# A nanobody against a Shewanella helix-turn-helix regulator

The starting design was a nanobody modelled with its CDR2 and CDR3 loops against a helix-turn-helix transcriptional regulator from Shewanella. No design was made or assayed, so all structures and outcomes here are computed.

Target: MIKYNLKELIAKKSSIENRKITLDEVATAAGVNKAAISKMSSNTNYSTTTRTLDALCIYFDCRVEDIIEHVKP

Starting nanobody: QVQLVESGGGLVQAGGSLRLSCAASGLTFSEYTMGWFRQAPGKEREFVAAISRRRNPYYADSVKGRFTISRDNSKNTQYLQMNSLKPEDTAVYYCAALRTLMRTEPKDVEYWGQGTQVTVSS

Predicted starting complex, target first:
Amino acid sequence: MIKYNLKELIAKKSSIENRKITLDEVATAAGVNKAAISKMSSNTNYSTTTRTLDALCIYFDCRVEDIIEHVKP
Amino acid sequence: QVQLVESGGGLVQAGGSLRLSCAASGLTFSEYTMGWFRQAPGKEREFVAAISRRRNPYYADSVKGRFTISRDNSKNTQYLQMNSLKPEDTAVYYCAALRTLMRTEPKDVEYWGQGTQVTVSS
């Protein structure tokens, strides 16, 4: 399955910038609604697009492998 | 093979400035987050600053406002401008190649330089 490491990225960005990073901010940056970010963050087997992944890479200033991870069941 | 070569270290009086350079070879420089770590005698290696592929900088609190990191991808070189130097800045400074600003612990460093000594006298 594909795991989204969004909680970890949010925590790290919060630490770097010394502020709270809200799901609303992440959703705005990714060009999706808050519910989509919440589903990704909870790892409910939610599918996303490469466009959304690209926007998240820009927002977090990271690589796609920092966002997604293939995990054996 | 990957080489990271630091230069610009030396002895400076408190309140002075130094500019460190790190020239890289053997890697695709533009694909790396570049950084600086330092290690004082008897202490663990600690994060100083990093600059992402997109030129977004991140600084340790102890150097914020005094140090400026930059990069020139055409020269495969990063720089650390160190102003208002203090005796507690005395350390060996290491150039580092990282994958991301999201992981800035020593264990996350893919390549280390040899280090350059910076000594700040009172």

Numbering is sequential along each chain rather than by an antibody scheme, and residues belong to the nanobody unless assigned to the target. In CDR2, Ser52, Arg54 and Asn56 converged on target Asp61, while Tyr58 lay against target Ile16. In CDR3, Arg99 and Arg103 formed salt bridges with target Glu65 and Asp66, and Met102 rested on target Leu9 and Lys12. Each mutant was built from and compared with the template, the best design so far, initially this one.

## Arginine at 56, tryptophan at 104

The first mutant had arginine in place of Asn56 and tryptophan in place of Thr104, hydrogen-bond partners of target Asp61 and Lys12, respectively. Predicted affinity decreased. No reliable complex emerged, perhaps because one or both larger side chains crowded the interface.

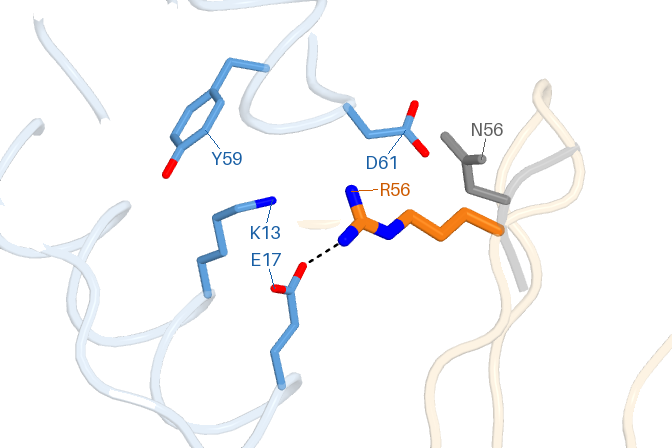
Arginine in place of Asn56 near target Lys13, Glu17 and Asp61, with the old side chain gray, the new orange and target residues blue. Throughout, dashed lines are the polar contacts of just the one model drawn; the text follows the consensus of the predictions, so the two can differ.

## Tryptophan at 53, phenylalanine at 56

Tryptophan went in place of Arg53, which lay against the like-charged target Arg63, and phenylalanine in place of Asn56, a partner of target Asp61. The predicted effect was negative. The binding mode became uncertain; two new rings may have overfilled CDR2.

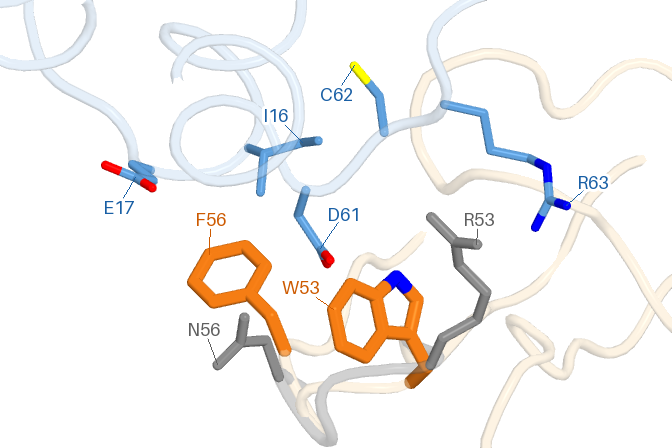
Trp53 and Phe56 with target Ile16, Asp61 and Arg63.

## Tyrosine at 56

Tyrosine in place of Asn56 alone altered that hydrogen-bond donor to target Asp61. Predicted affinity was lower, with no dependable placement. Since tyrosine can also donate a hydrogen bond, its bulk was the likelier problem.

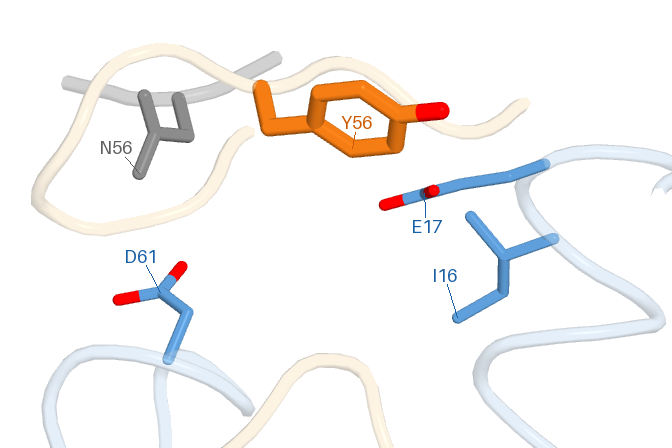
Tyr56 with target Ile16, Glu17 and Asp61.

## Arginine at 32, threonine at 99

Arginine was put in place of Tyr32, which had no steady contact, and threonine in place of Arg99, which bridged to target Glu65 and hydrogen-bonded through backbone to target Arg63. The pair was expected to reduce affinity. Docking was unresolved, possibly because threonine cannot form that salt bridge.

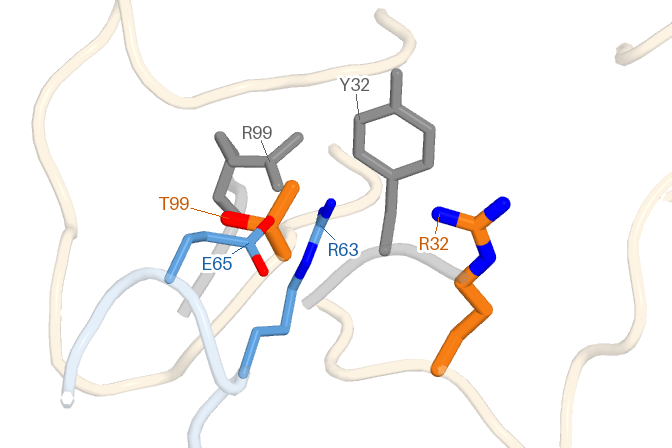
Arg32 and Thr99 with target Arg63 and Glu65.

## Tryptophan at 53, arginine at 56, phenylalanine at 102

This mutant combined tryptophan in place of Arg53, arginine in place of Asn56 and phenylalanine in place of Met102. The originals touched target Arg63, Asp61 and the Leu9/Lys12 patch, respectively. The set was predicted to be damaging. It gave no trustworthy complex, and the rigid ring's effect at 102 could not be separated out.

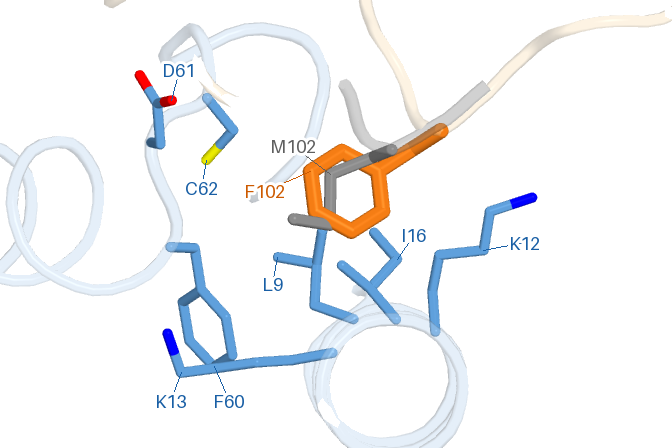
Phe102 with target Leu9, Lys12, Lys13 and Cys62.

## Valine at 104

Valine in place of Thr104 removed the hydroxyl that hydrogen-bonded to target Lys12. Predicted affinity was essentially unchanged, and the template stayed. The similarly shaped valine only grazed that lysine, suggesting the bond had contributed little.

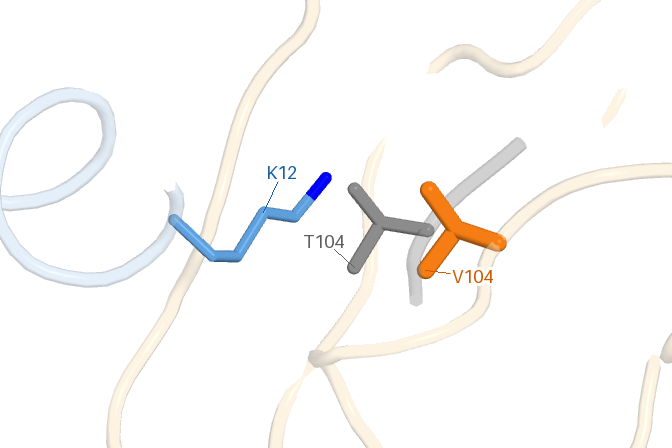
Val104 beside target Lys12.

## Aspartate at 53, threonine at 56, phenylalanine at 101

Aspartate went in place of Arg53, beside target Arg63, and threonine in place of Asn56, bonded to target Asp61. Phenylalanine went in place of Leu101, which brushed target Lys12, Ile16 and Asp61. Predicted affinity fell, and no clear binding mode remained. Aspartate might complement target Arg63, but it also brings negative charge toward target Asp61.

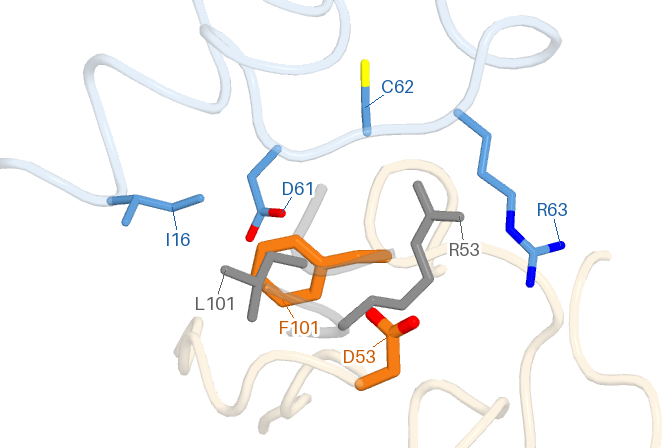
Asp53 and Phe101 with target Ile16, Asp61 and Arg63.

## Aspartate at 31

Aspartate in place of Glu31 shortened a CDR1 residue with a backbone hydrogen bond to target Arg63. It was predicted to be tolerated, without displacing the template. The bond survived, as fits a contact largely independent of side-chain length.

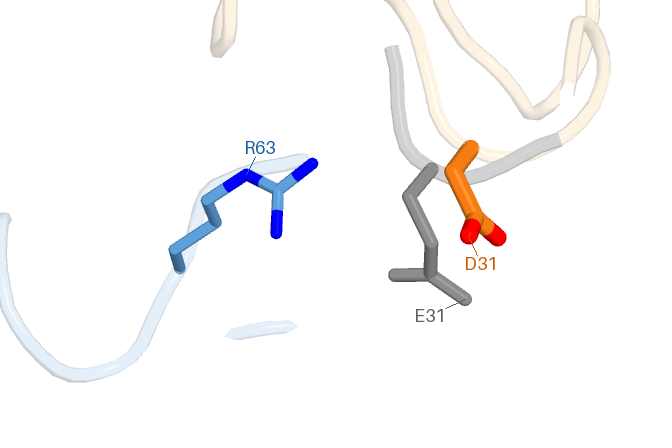
Asp31 beside target Arg63.

## Leucine at 53, lysine at 54, valine at 58

CDR2 received leucine in place of Arg53, lysine in place of Arg54 and valine in place of Tyr58. These had touched target Arg63, Asp61 and Ile16, respectively. The predicted effect was negative, leaving the fit uncertain. Lysine offers a carboxylate fewer hydrogen bonds than arginine and valine reaches less far than tyrosine, so either may have mattered.

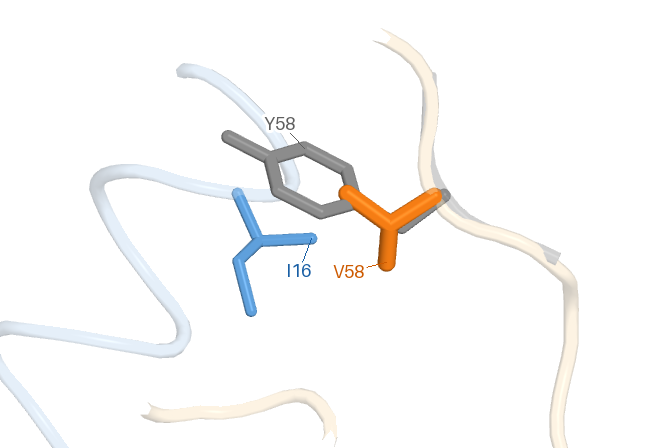
Val58 near target Ile16, overlaid on the template's pose.

## Threonine at 56, isoleucine at 101

Threonine in place of Asn56, the partner of target Asp61, came with isoleucine in place of Leu101, which lightly touched target Lys12, Ile16 and Asp61. Predicted affinity increased, and this mutant became the template.

Ile101 settled against target Ile16, which Thr56 just reached. Arg53 gained a salt bridge to target Asp61 and escaped target Arg63's charge, Thr100 bonded to target Asp61's backbone, and Met102 met target Lys13. Glu31 and Ser52 lost their hydrogen bonds. Closer hydrophobic packing plausibly helped, though neither mutation was isolated, and the asparagine's bond appeared dispensable.

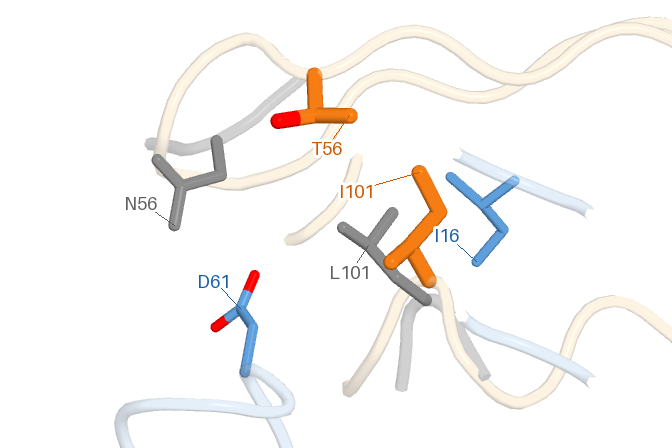
Thr56 and Ile101 with target Ile16 and Asp61.

## Serine at 100

Serine in place of Thr100 took a methyl group from the residue now bonded to target Asp61's backbone. The mutation was expected to enhance affinity and was carried forward.

Ser100 hydrogen-bonded to target Asp66 instead. Glu31 and Ser52 regained their bonds, although Arg53 traded its salt bridge for renewed proximity to target Arg63, and Arg103 lost some packing against target Asp66. The smaller residue may have freed the hydroxyl to reach a charged partner.

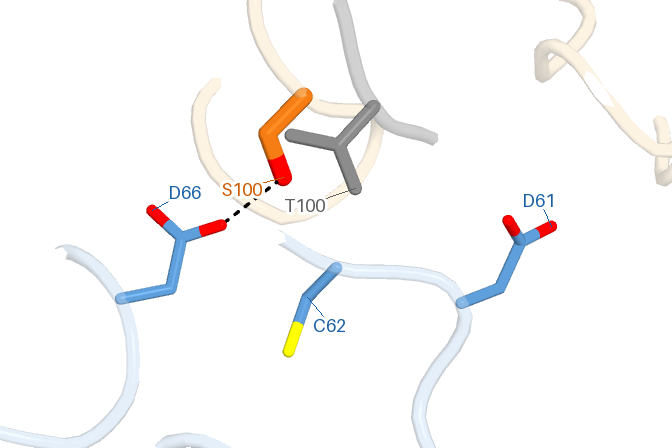
Ser100 with target Asp61, Cys62 and Asp66.

## Aspartate at 31 and 110, tyrosine at 104

This mutant had aspartate in place of Glu31, tyrosine in place of Thr104 and aspartate in place of Glu110. The first two originals hydrogen-bonded to target Arg63 and Lys12, while the third had no steady partner. Predicted affinity was much lower.

Asp31 kept the backbone bond, Tyr104 skimmed target Lys12, and Asp110 made no lasting contact. Ile101 shifted toward target Lys12, Cys62 and Asp66, both it and Met102 left target Ile16, and Tyr58 lost a bond to target Ser15. Uncovering target Ile16 may have been costly, but the responsible mutation was unclear.

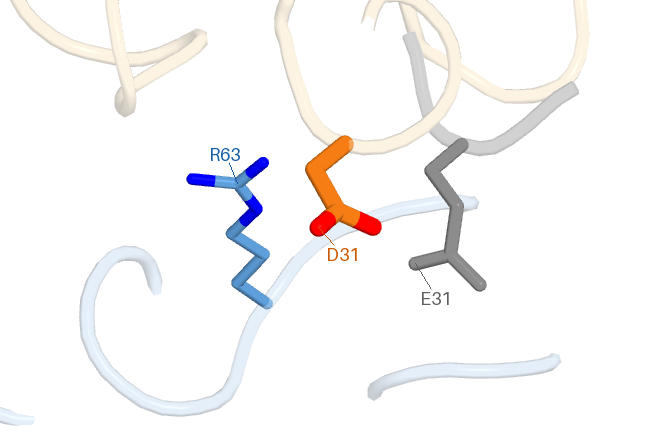
Asp31 and target Arg63.

## Threonine at 53, glycine at 55, tyrosine at 104

Threonine went in place of Arg53, near target Arg63's like charge, and glycine in place of Arg55, which had no steady contact. Tyrosine went in place of Thr104, bonded to target Lys12. The combination was predicted to be advantageous and became the template.

Thr53 and Gly55 made no steady contacts, but Tyr104 hydrogen-bonded to target Ser15 and covered target Ile16, joined there by framework Phe47. Tyr58 exchanged target Lys12 and Ser15 for packing and a hydrogen bond at target Asp61, and Glu31 lost its bond. Reduced repulsion and better burial of target Ile16 are plausible reasons. Tyrosine had behaved differently in the preceding mutant, so its fit apparently depended on the accompanying mutations.

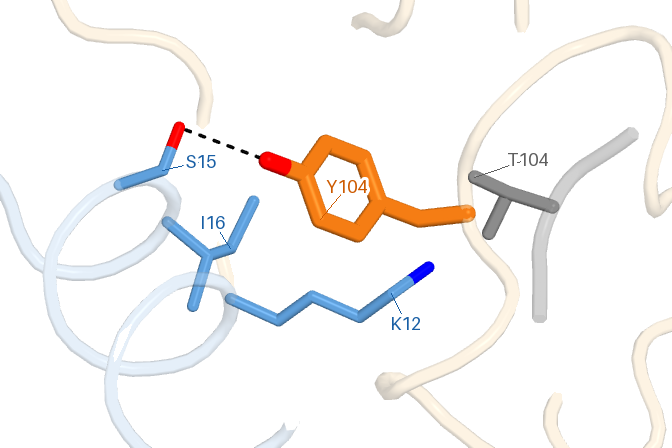
Tyr104 with target Lys12, Ser15 and Ile16.

## Phenylalanine at 54 and 104, leucine at 100

Phenylalanine in place of Arg54, leucine in place of Ser100 and phenylalanine in place of Tyr104 altered the polar partners of target Asp61, Asp66 and Ser15, respectively. Predicted affinity decreased sharply, with no credible complex. None of the new side chains could supply those bonds, a likely cause.

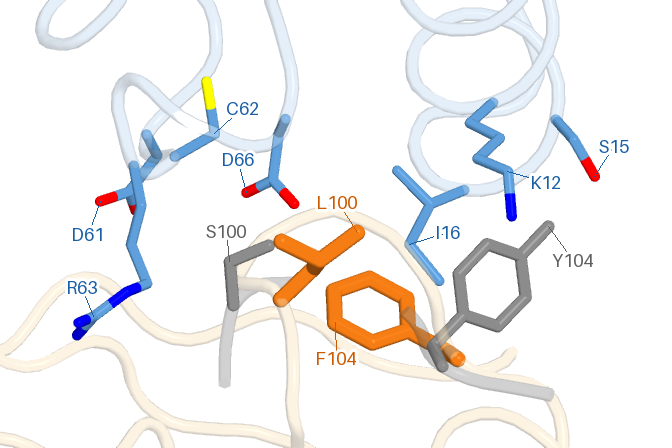
Leu100 and Phe104 with target Ser15, Ile16 and Asp66, overlaid on the template's pose.

## Arginine at 59, leucine at 101, asparagine at 103

Arginine went in place of Tyr59, which grazed target Ile16, and leucine in place of Ile101, which lay against target Ile16 and Asp61. Asparagine went in place of Arg103, salt-bridged to target Asp66. The predicted effect was strongly negative. Placement was unreliable, perhaps through the missing charge pair or looser packing.

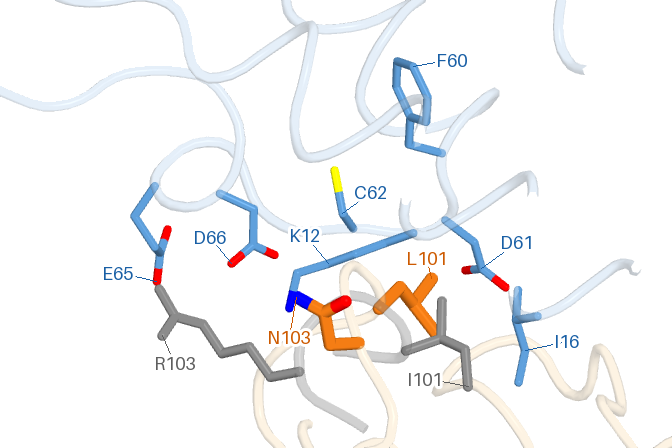
Leu101 and Asn103 with target Ile16, Asp61 and Asp66, overlaid on the template's pose.

## Aspartate at 110

Aspartate in place of Glu110 shortened a CDR3 residue with no steady target contact. It was predicted to be highly damaging, and the binding mode was no longer defined. Contacts do not explain this; glutamate may support the loop's shape, which would also fit the earlier mutant containing Asp110.

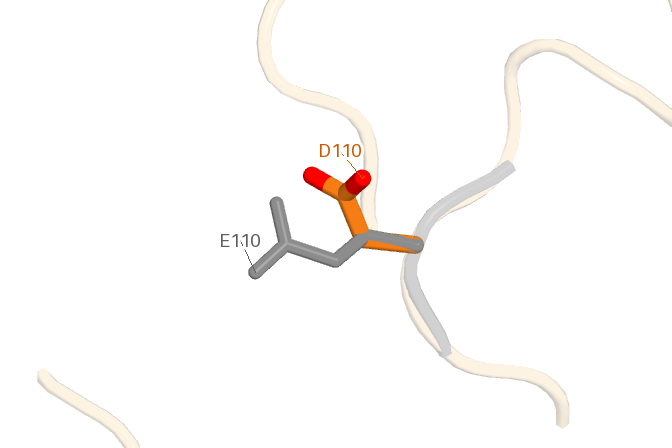
Asp110 overlaid on the template's pose, with no target residue close enough to draw.

## Methionine at 54, tyrosine at 99

Methionine in place of Arg54 and tyrosine in place of Arg99 changed the salt-bridge partners of target Asp61 and Glu65. They were expected to reduce affinity greatly. No convincing fit was found, probably because these acids lost their countercharges.

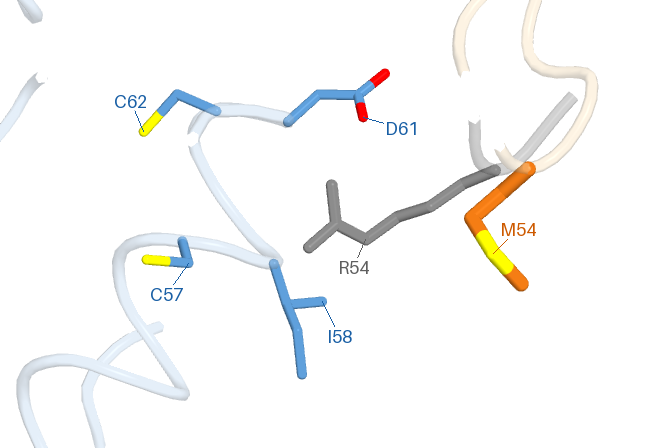
Met54 with target Cys57, Ile58 and Asp61, overlaid on the template's pose.

## Histidine at 52

Histidine in place of Ser52 enlarged a hydrogen-bond donor to target Asp61. Predicted affinity dropped steeply, and docking became uncertain. The ring probably could not fit where the small hydroxyl had.

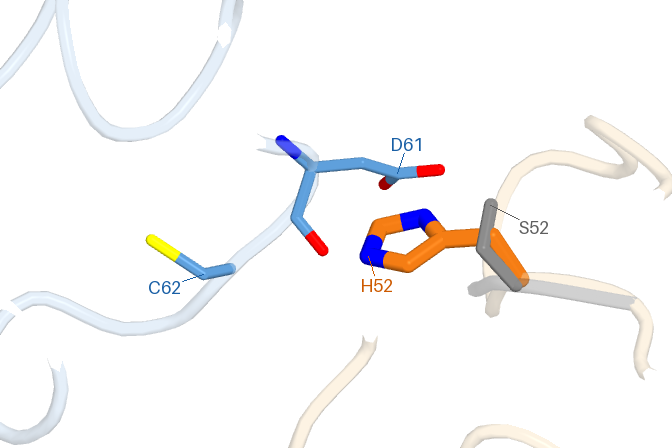
His52 with target Asp61 and Cys62, overlaid on the template's pose.

## Phenylalanine at 54

Phenylalanine in place of Arg54 was the only change to a template in which that arginine bridged to target Asp61. Predicted affinity was far lower, with no dependable complex. This mutation thus sufficed for a large loss, suggesting that the aspartate needs its charged partner.

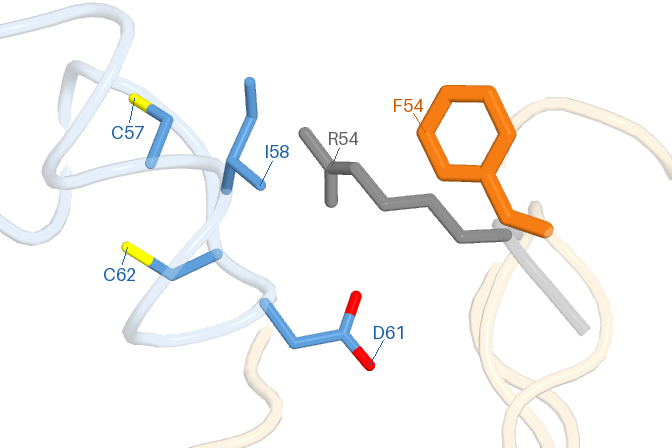
Phe54 with target Cys57, Ile58 and Asp61, overlaid on the template's pose.

## The resulting design

The best design carried Thr53, Gly55, Thr56, Ser100, Ile101 and Tyr104. Its predicted affinity was far higher than the starting design's, although its interface was modelled with only moderate confidence.

Final nanobody: QVQLVESGGGLVQAGGSLRLSCAASGLTFSEYTMGWFRQAPGKEREFVAAISTRGTPYYADSVKGRFTISRDNSKNTQYLQMNSLKPEDTAVYYCAALRSIMRYEPKDVEYWGQGTQVTVSS

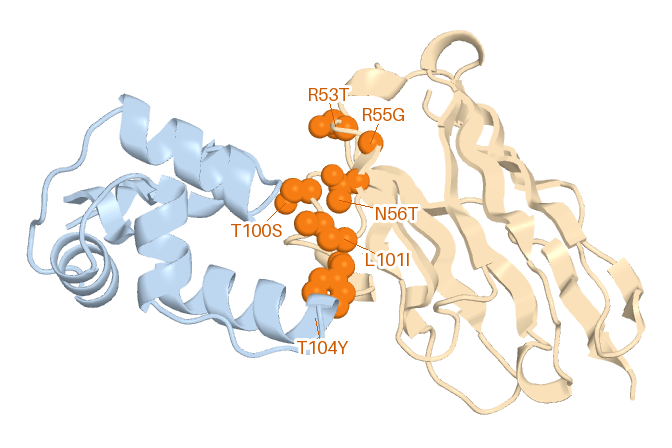
The whole final complex, with the target pale blue, the nanobody pale orange and side chains that differ from the start as orange spheres.

## What this target wants from a binder

The predictions favored charged and hydroxyl partners for the target's acids: Arg54, Ser52 and Tyr58 at target Asp61, Arg99 at target Glu65, and Ser100 and Arg103 at target Asp66. Single mutations supported arginine at 54 and serine at 52 and 100 most directly.

They also favored hydrophobic cover for target Ile16, from Phe47, Tyr58, Ile101 and Tyr104, with the last bonding to target Ser15. Flexible Met102 spanned target Leu9, Lys12, Lys13 and Cys62, and the nanobody's own Asp61 hydrogen-bonded to target Asn18. Small, uncharged residues suited 53, 55 and 56, though that evidence came from combinations.

The predictions argued against bulk at 52 or 56, against replacing the salt-bridging arginines, and against shortening Glu110 even though it had no steady contact with the target.